Engineer: The target is the medium/long-chain acyl-CoA thioesterase YigI from Pseudomonadota: MSVSIPAGFTALHLRPNPYIEACGPLYGRLDAGQLVLGLRVEHRHCNPGGTCHGGMLTTLADMLLVLGATLQAGDTRYMLTVNLNCDFIGPAAHGSWLEGRLQVLRRTRSLVFCQGAITADGALVLRLNGIAKPSGEPDPSFSPARLMGGAAQP

The starting nanobody, numbered sequentially along its chain, is: QVQLQESGGGLVQPGGSLRLSCAASGDTDSIVVVGWYRQAPGHQRELVAVKSSSDITYYTESVKGRFTISRDNARKMVYLQMNSLKPEDTAVYYCNALVETKRGGRKEDYNYWGQGTQVTVSS

Predicted structure:
């Protein structure tokens, strides 16, 4: 049976990423042009205590950093994580809906400075700050239009 | 294979308008995103505008409100309407088509690019 996903979210189209395929699927929507990243907490994400593992929350925070930096800074290059600092503020129960939001604070020639937060069913569970670095050549497969949806024409 | 051919570039005064066209041929049914990118001398190629087959659009901040991307599927054409042109818009403009294919049940993206068309905005 499929997991219930809040209205407006769609599965993100990501380049092949075996690690995220094991952790996902990841969902997204746009809110006034800003990424809202979503994940349903399933049993496989949980620690022995039945809440989302801190490492899984960190994985989501990292994806929020790199996808949000790409989408909101308008840069289609692959984003490398230079810095990610996470404060684990509260638990995310099995079955909760995680939402991540990122704010781009500044983009320089070589770096994107960000902060953000992840909520579980509306309650704050993680805050982050981070730095992303664009790398390589621009690649349209990272464009906002591809990430949020694009299907082969019939 | 998709082939792209741009046209419509040229010299224009600040405040003027141009419409770029991109003719697509080949296996165009697999195109999932179309786009325009530009490259000025000494700079990286940068995104200008993209449009998905589900009509999601994105414009780089410096062109919002001035540029419009559109697609005519029947004619296999992609357009970029450029209004209120500024000297900083001077660049070679490239048409892009992003094609999705499937291999062994896994989707892969391929980029196809045109050869570019020069846009020069100067007084």
């Amino acid at each position: 049976m499929s997991v219930s996903i809040p209205a407006g979210f769609t599965a993100l189209h990501l380049r092949p990423n075996p690690y995220i395929e094991a952790c996902g699927p990841l969902y997204g929507r746009l809110d006034a042009g800003q990424l809202v990243l979503g994940l349903r907490v399933e049993h496989r994400h949980c620690n022995p205590g039945g809440t989302c593992h801190g490492g899984m929350l960190t994985t989501l925070a990292d994806m929020l950093l790199v996808l949000g930096a790409t989408l909101q800074a308008g840069d289609t290059r692959y984003m490398l994580t230079v810095n990610l600092n996470c404060d684990f503020i509260g638990p995310a129960a099995h079955g909760s809906w995680l939402e991540g939001r990122l704010q781009v604070l500044r983009r320089t020639r070589s770096l994107v400075f960000c902060q953000g937060a992840i909520t579980a069913d509306g309650a704050l569970v993680l805050r982050l700050n981070g730095i992303a670095k664009p790398s390589g050549e621009p690649d349209p497969s990272f464009s906002p239009a591809r990430l949020m949806g694009g299907a082969a024409q019939p | 294979q998709v082939q792209l051919q741009e046209s419509g570039g040229g010299l224009v005064q600040p405040g003027g308008s141009l419409r770029l066209s991109c003719a697509a041929s080949g296996d165009t049914d697999s195109i999932v995103v179309v786009g325009w990118y530009r490259q000025a001398p000494g700079h990286q190629r940068e995104l200008v505008a993209v449009k998905s087959s589900s009509d999601i659009t994105y414009y780089t901040e410096s062109v919002k409100g001035r540029f419009t991307i559109s697609r005519d599927n029947a004619r296999k054409m992609v357009y970029l309407q450029m209004n209120s042109l500024k000297p900083e818009d001077t660049a070679v403009y490239y048409c892009n088509a992003l094609v999705e294919t499937k291999r062994g049940g896994r989707k892969e993206d391929y980029n196809y690019w045109g050869q570019g068309t020069q846009v020069t905005v100067s007084s």

Analyst: Every structure and effect on binding here comes from computation, not experiment.

Engineer: The first mutant changes binder serine 52 to arginine and arginine 106 to lysine. Ser52 in CDR2 rests against target Ala145, while Arg106 in CDR3 touches target Pro16 and pairs with Glu21. Does it bind more tightly?

Analyst: No, predicted binding is weaker, so the starting design stays. Arg52 adds a hydrogen bond to target Gly149's backbone, but Lys106 finds no lasting partner, and binder Val32 and Ser53 lose contacts. Either swap could be responsible.

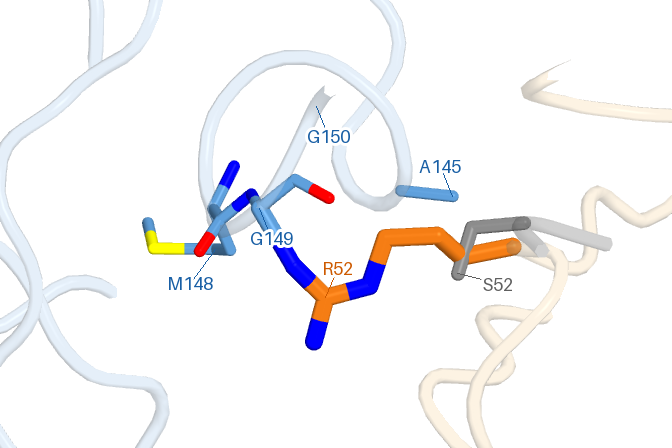
Serine 52 to arginine, with the old side chain gray, the new one orange, and target Ala145, Met148, Gly149 and Gly150 blue. Dashes in these pictures mark polar contacts in a single prediction; the text counts only contacts that most of the models share.

Engineer: CDR2's Ser54 grazes target Gly149 and Gly150. Does serine 54 to aspartate tighten binding?

Analyst: Yes, in the prediction, making this the best design so far. Asp54 lies against Gly149 and hydrogen-bonds to Gly150's backbone. Glycine leaves its backbone accessible, which probably suits a carboxylate.

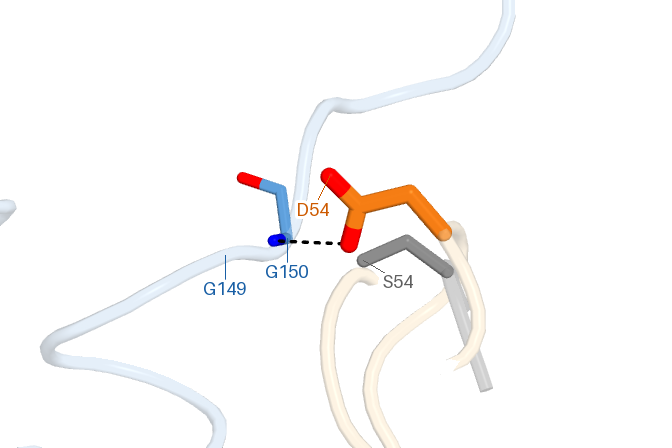
Serine 54 to aspartate, beside target Gly149 and Gly150.

Engineer: What is your verdict on valine 32 to phenylalanine? This CDR1 valine touches target Arg146 and the loop from Gly150 to Ala152.

Analyst: Unfavourable; predicted binding falls sharply. The ring reaches target Gly149, but binder Val33 loses target Ala145, and binder Ser53 loses its hydrogen bond to target Ala151. The space seems too small for phenylalanine.

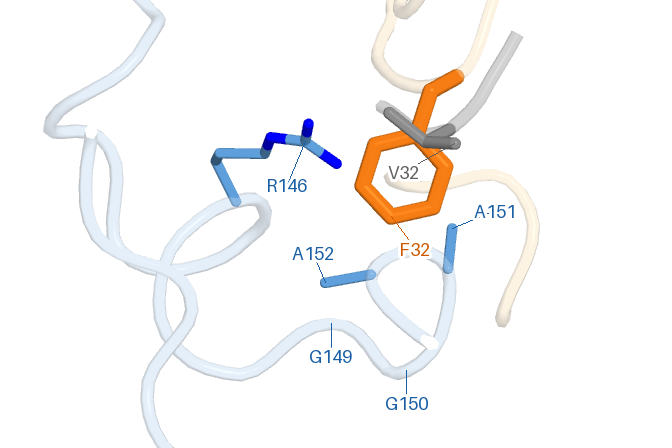
Valine 32 to phenylalanine, with target Arg146 and Gly149 through Ala152.

Engineer: CDR1's Asp29 shares a backbone-to-backbone hydrogen bond with target Gln153. Does aspartate 29 to threonine bind more tightly?

Analyst: No, computed binding is essentially unchanged, so aspartate stays. Thr29 has no persistent contact, suggesting that bond contributes little.

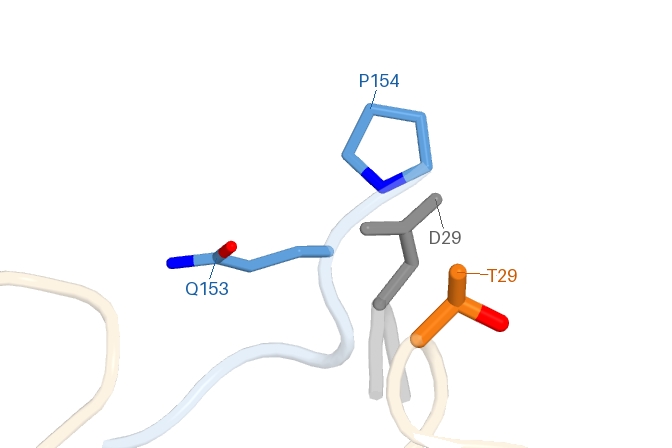
Aspartate 29 to threonine, near target Gln153 and Pro154.

Engineer: Does tyrosine 58 to lysine with aspartate 109 to tyrosine beat the best design so far? CDR2's Tyr58 touches target Pro144 and hydrogen-bonds to Leu71's backbone. CDR3's Asp109 touches target Ser141 and forms a salt bridge with Arg146.

Analyst: No, it is predicted to bind far less tightly. The mutant cannot be placed reliably, so its contacts are unknown. Losing the aromatic packing, the charge pair or both might explain the drop.

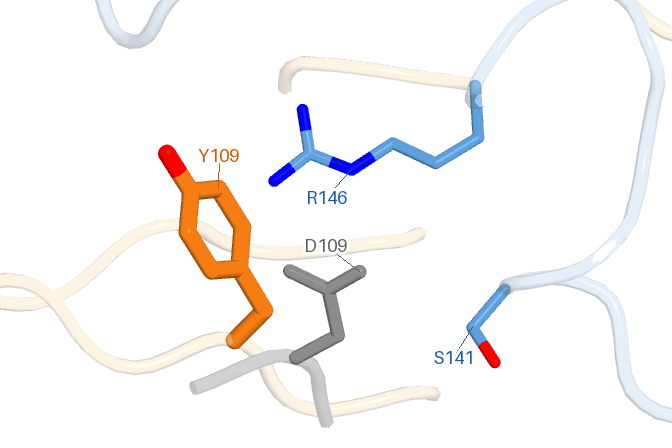
Aspartate 109 to tyrosine, overlaid on the earlier design's pose, with target Ser141 and Arg146.

Engineer: How do you judge arginine 106 to lysine alone? Binder Arg106 now only brushes target Glu21.

Analyst: Neutral; modelled binding is flat, and arginine stays. Lys106 again lacks a stable partner. That casts suspicion on Arg52 in the first mutant, although Arg106 had more contact to lose then.

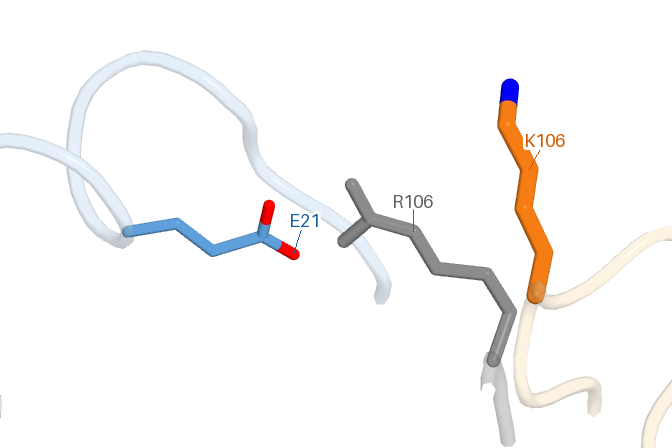
Arginine 106 to lysine, near target Glu21.

Engineer: Back at binder Asp29, with its backbone bond to target Gln153, does aspartate 29 to glycine strengthen binding?

Analyst: No, the prediction is about the same, and the swap is left out. Gly29 makes no sustained contact either, so this side chain appears unimportant here.

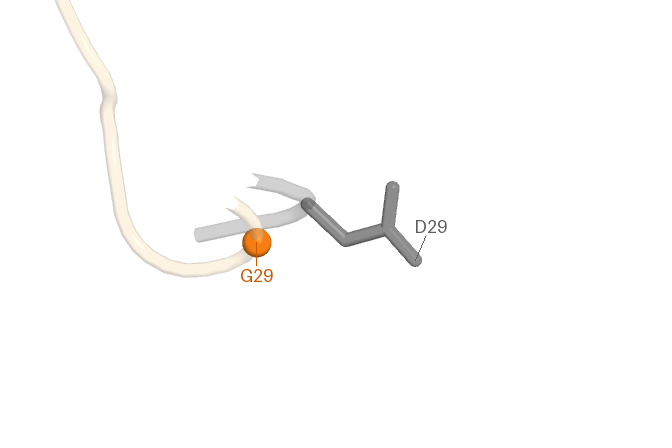
Aspartate 29 to glycine, with no target residue close enough to show.

Engineer: Does aspartate 109 to phenylalanine bind more tightly? It replaces the binder's acid beside target Ser141 and Arg146.

Analyst: No, far less tightly, by prediction. The binder shifts, Phe109 holds no steady contact, and binder Val32 and Val33 lose packing. A neutral ring cannot replace the salt bridge, which probably anchors the pose.

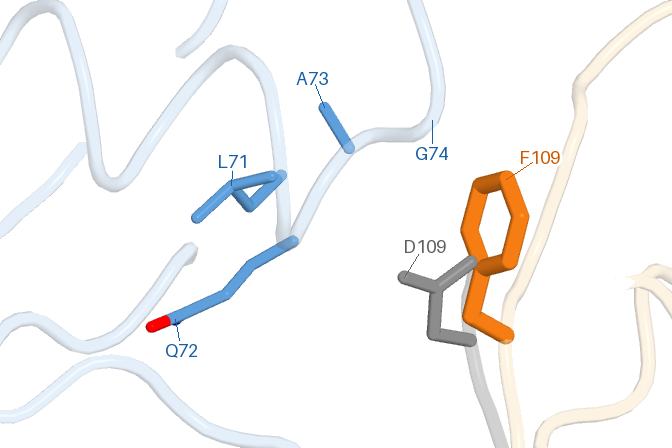
Aspartate 109 to phenylalanine, with the old binder overlaid on the new pose and target Leu71 through Gly74.

Engineer: Your verdict on asparagine 96 to valine with asparagine 111 to serine? Both CDR3 asparagines touch target Pro140, and Asn111 hydrogen-bonds to target Asp139.

Analyst: Favourable; predicted binding rises, and both join Asp54 in the best design so far. Val96 sits against Pro140, while Ser111 keeps the Asp139 bond. Framework Tyr37 gains contact with target Pro138 and hydrogen bonds to target Thr76 and Asp139's backbone. Nonpolar valine may suit the proline ring, and smaller serine may allow a closer fit, but their effects are not separated.

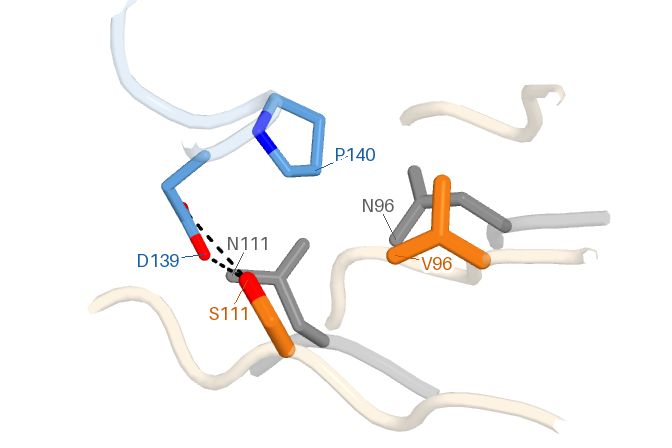
Asparagine 96 to valine and asparagine 111 to serine, with target Asp139 and Pro140.

Engineer: CDR2's Ile56 touches target Ala145 and Met148, and binder Ser111 bonds to target Asp139. Does isoleucine 56 to leucine with serine 111 to alanine tighten binding?

Analyst: No, expected binding is essentially unchanged, so neither is kept. Leu56 has the same partners, and Ala111 trades the hydrogen bond for contact with target Pro140. That bond looks replaceable.

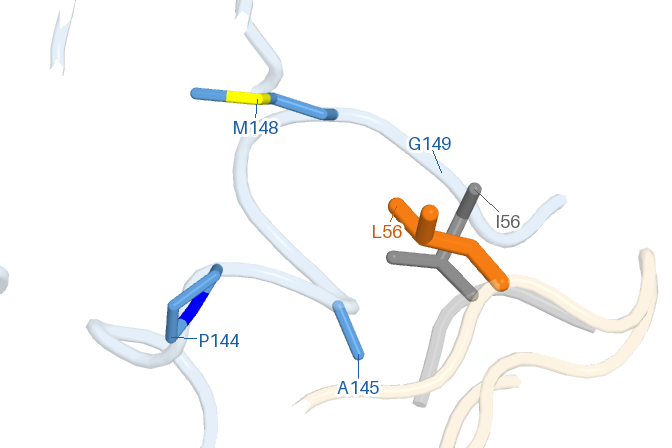
Isoleucine 56 to leucine, with target Pro144, Ala145, Met148 and Gly149.

Engineer: CDR3's Lys107 skims target Pro16. Does lysine 107 to aspartate bind more tightly?

Analyst: No, about as tightly in the model, and lysine stays. Asp107 is equally peripheral, probably too remote for the charge reversal to matter.

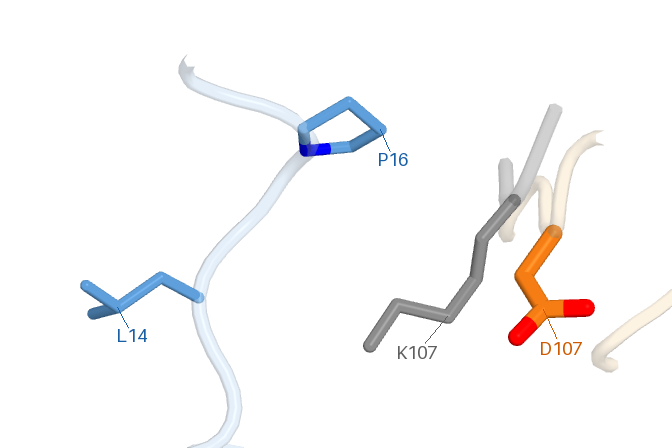
Lysine 107 to aspartate, near target Leu14 and Pro16.

Engineer: How would you rate valine 96 to serine, where the binder meets target Pro140?

Analyst: Unfavourable; computed binding goes down. Ser96 hardly reaches the proline, and binder Tyr37 loses its hydrogen bonds to target Thr76 and Asp139. Valine's nonpolar bulk likely supports that whole patch, and it stays.

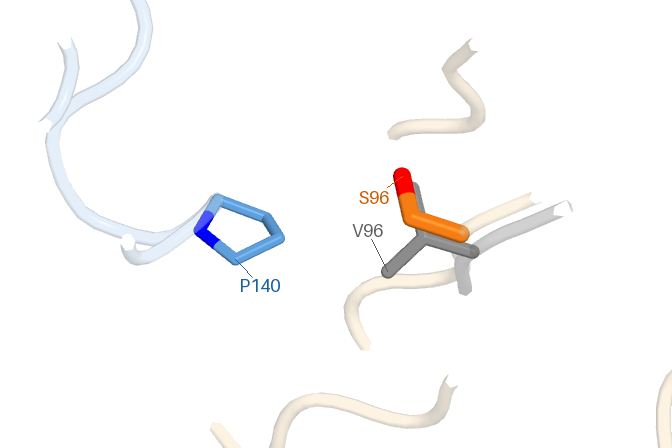
Valine 96 to serine, beside target Pro140.

Engineer: In CDR2, Lys51 just reaches target Ala145, and Tyr58 leans on target Pro144. Does lysine 51 to glutamate with tyrosine 58 to phenylalanine improve binding?

Analyst: No, predicted binding hardly moves, so neither is adopted. Glu51 remains marginal and Phe58 keeps the proline contact, suggesting the hydroxyl is dispensable.

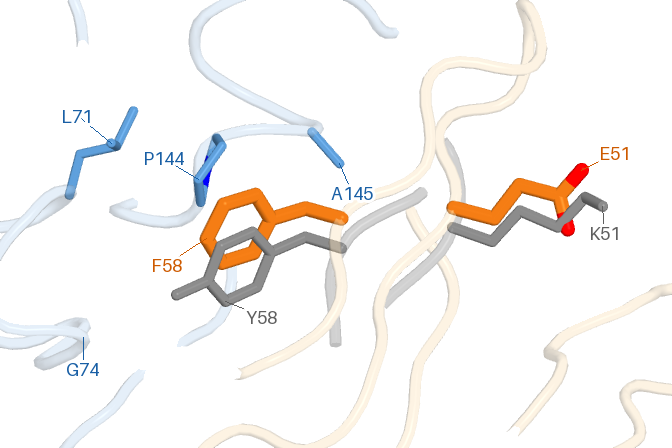
Lysine 51 to glutamate and tyrosine 58 to phenylalanine, with target Leu71, Gly74, Pro144 and Ala145.

Engineer: CDR3's Glu100 forms a salt bridge with target Arg146. Does glutamate 100 to aspartate bind more tightly?

Analyst: No, about as tightly, as modelled, so glutamate stays. The shorter acid still makes the bridge, which may be why.

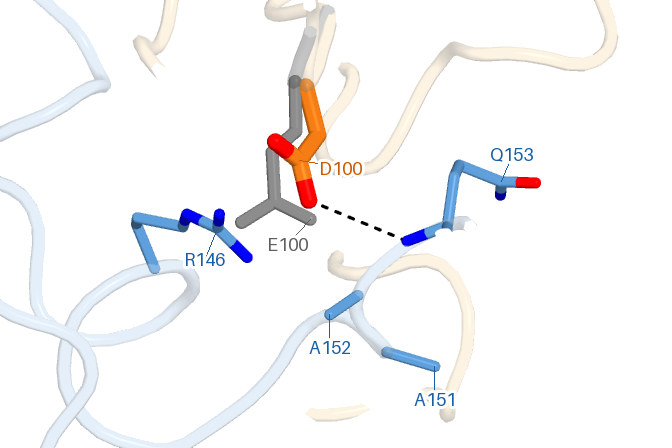
Glutamate 100 to aspartate, with target Arg146 and Ala151 through Gln153.

Engineer: And your verdict on isoleucine 56 to phenylalanine with glutamate 100 to tyrosine? Binder Ile56 meets target Ala145 and Met148, while binder Glu100 pairs with target Arg146.

Analyst: Neutral; predicted binding is flat, and neither is kept. Phe56 additionally reaches target Leu30 and Pro144, while Tyr100 loses the bridge and only grazes target Arg146 and Pro154. Either that bridge matters little or the extra packing offsets its loss.

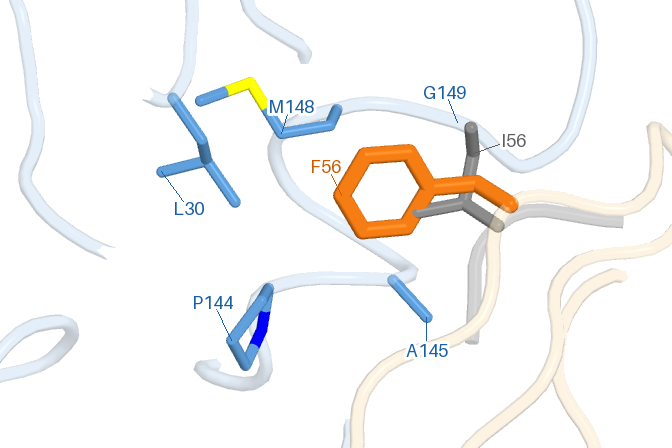
Isoleucine 56 to phenylalanine, with target Leu30, Pro144, Ala145, Met148 and Gly149.

Engineer: Which design is best overall?

Analyst: The one carrying serine 54 to aspartate, asparagine 96 to valine and asparagine 111 to serine. It is predicted to bind far better than the start, with a confidently modelled interface: QVQLQESGGGLVQPGGSLRLSCAASGDTDSIVVVGWYRQAPGHQRELVAVKSSDDITYYTESVKGRFTISRDNARKMVYLQMNSLKPEDTAVYYCVALVETKRGGRKEDYSYWGQGTQVTVSS

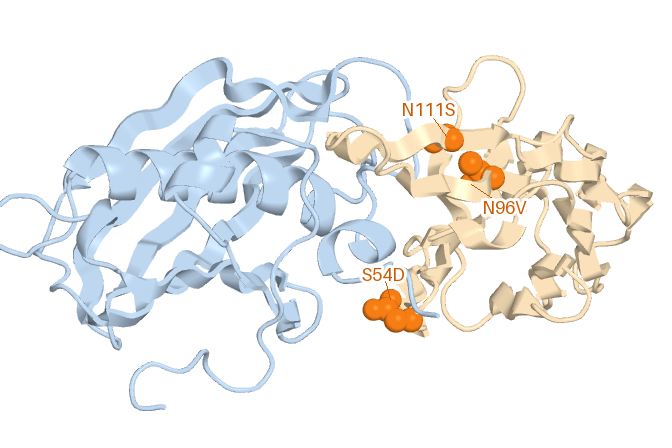
The final complex, with the target pale blue, the binder pale orange and the changed side chains as orange spheres.

Engineer: What does this target want from a binder?

Analyst: The predictions favour a close fit along target Pro138 to Ala151. Around target Pro140, that means nonpolar Val96 alongside binder Tyr37, Leu98 and Trp113, with a small residue tolerated at 111. Target Arg146 calls for an acid at binder position 109, while the need for one at 100 is less clear.

They also favour binder Asp54 against the target's glycine backbone, compact Val32 nearby, a hydrophobic residue at 56 and probably an aromatic ring at 58. Binder positions 29, 106 and 107 offer no predicted gain from the swaps tried. Avoid bulky rings at 32 and 109 and serine at 96, and treat arginine at 52 and lysine at 58 with caution, since neither appears alone.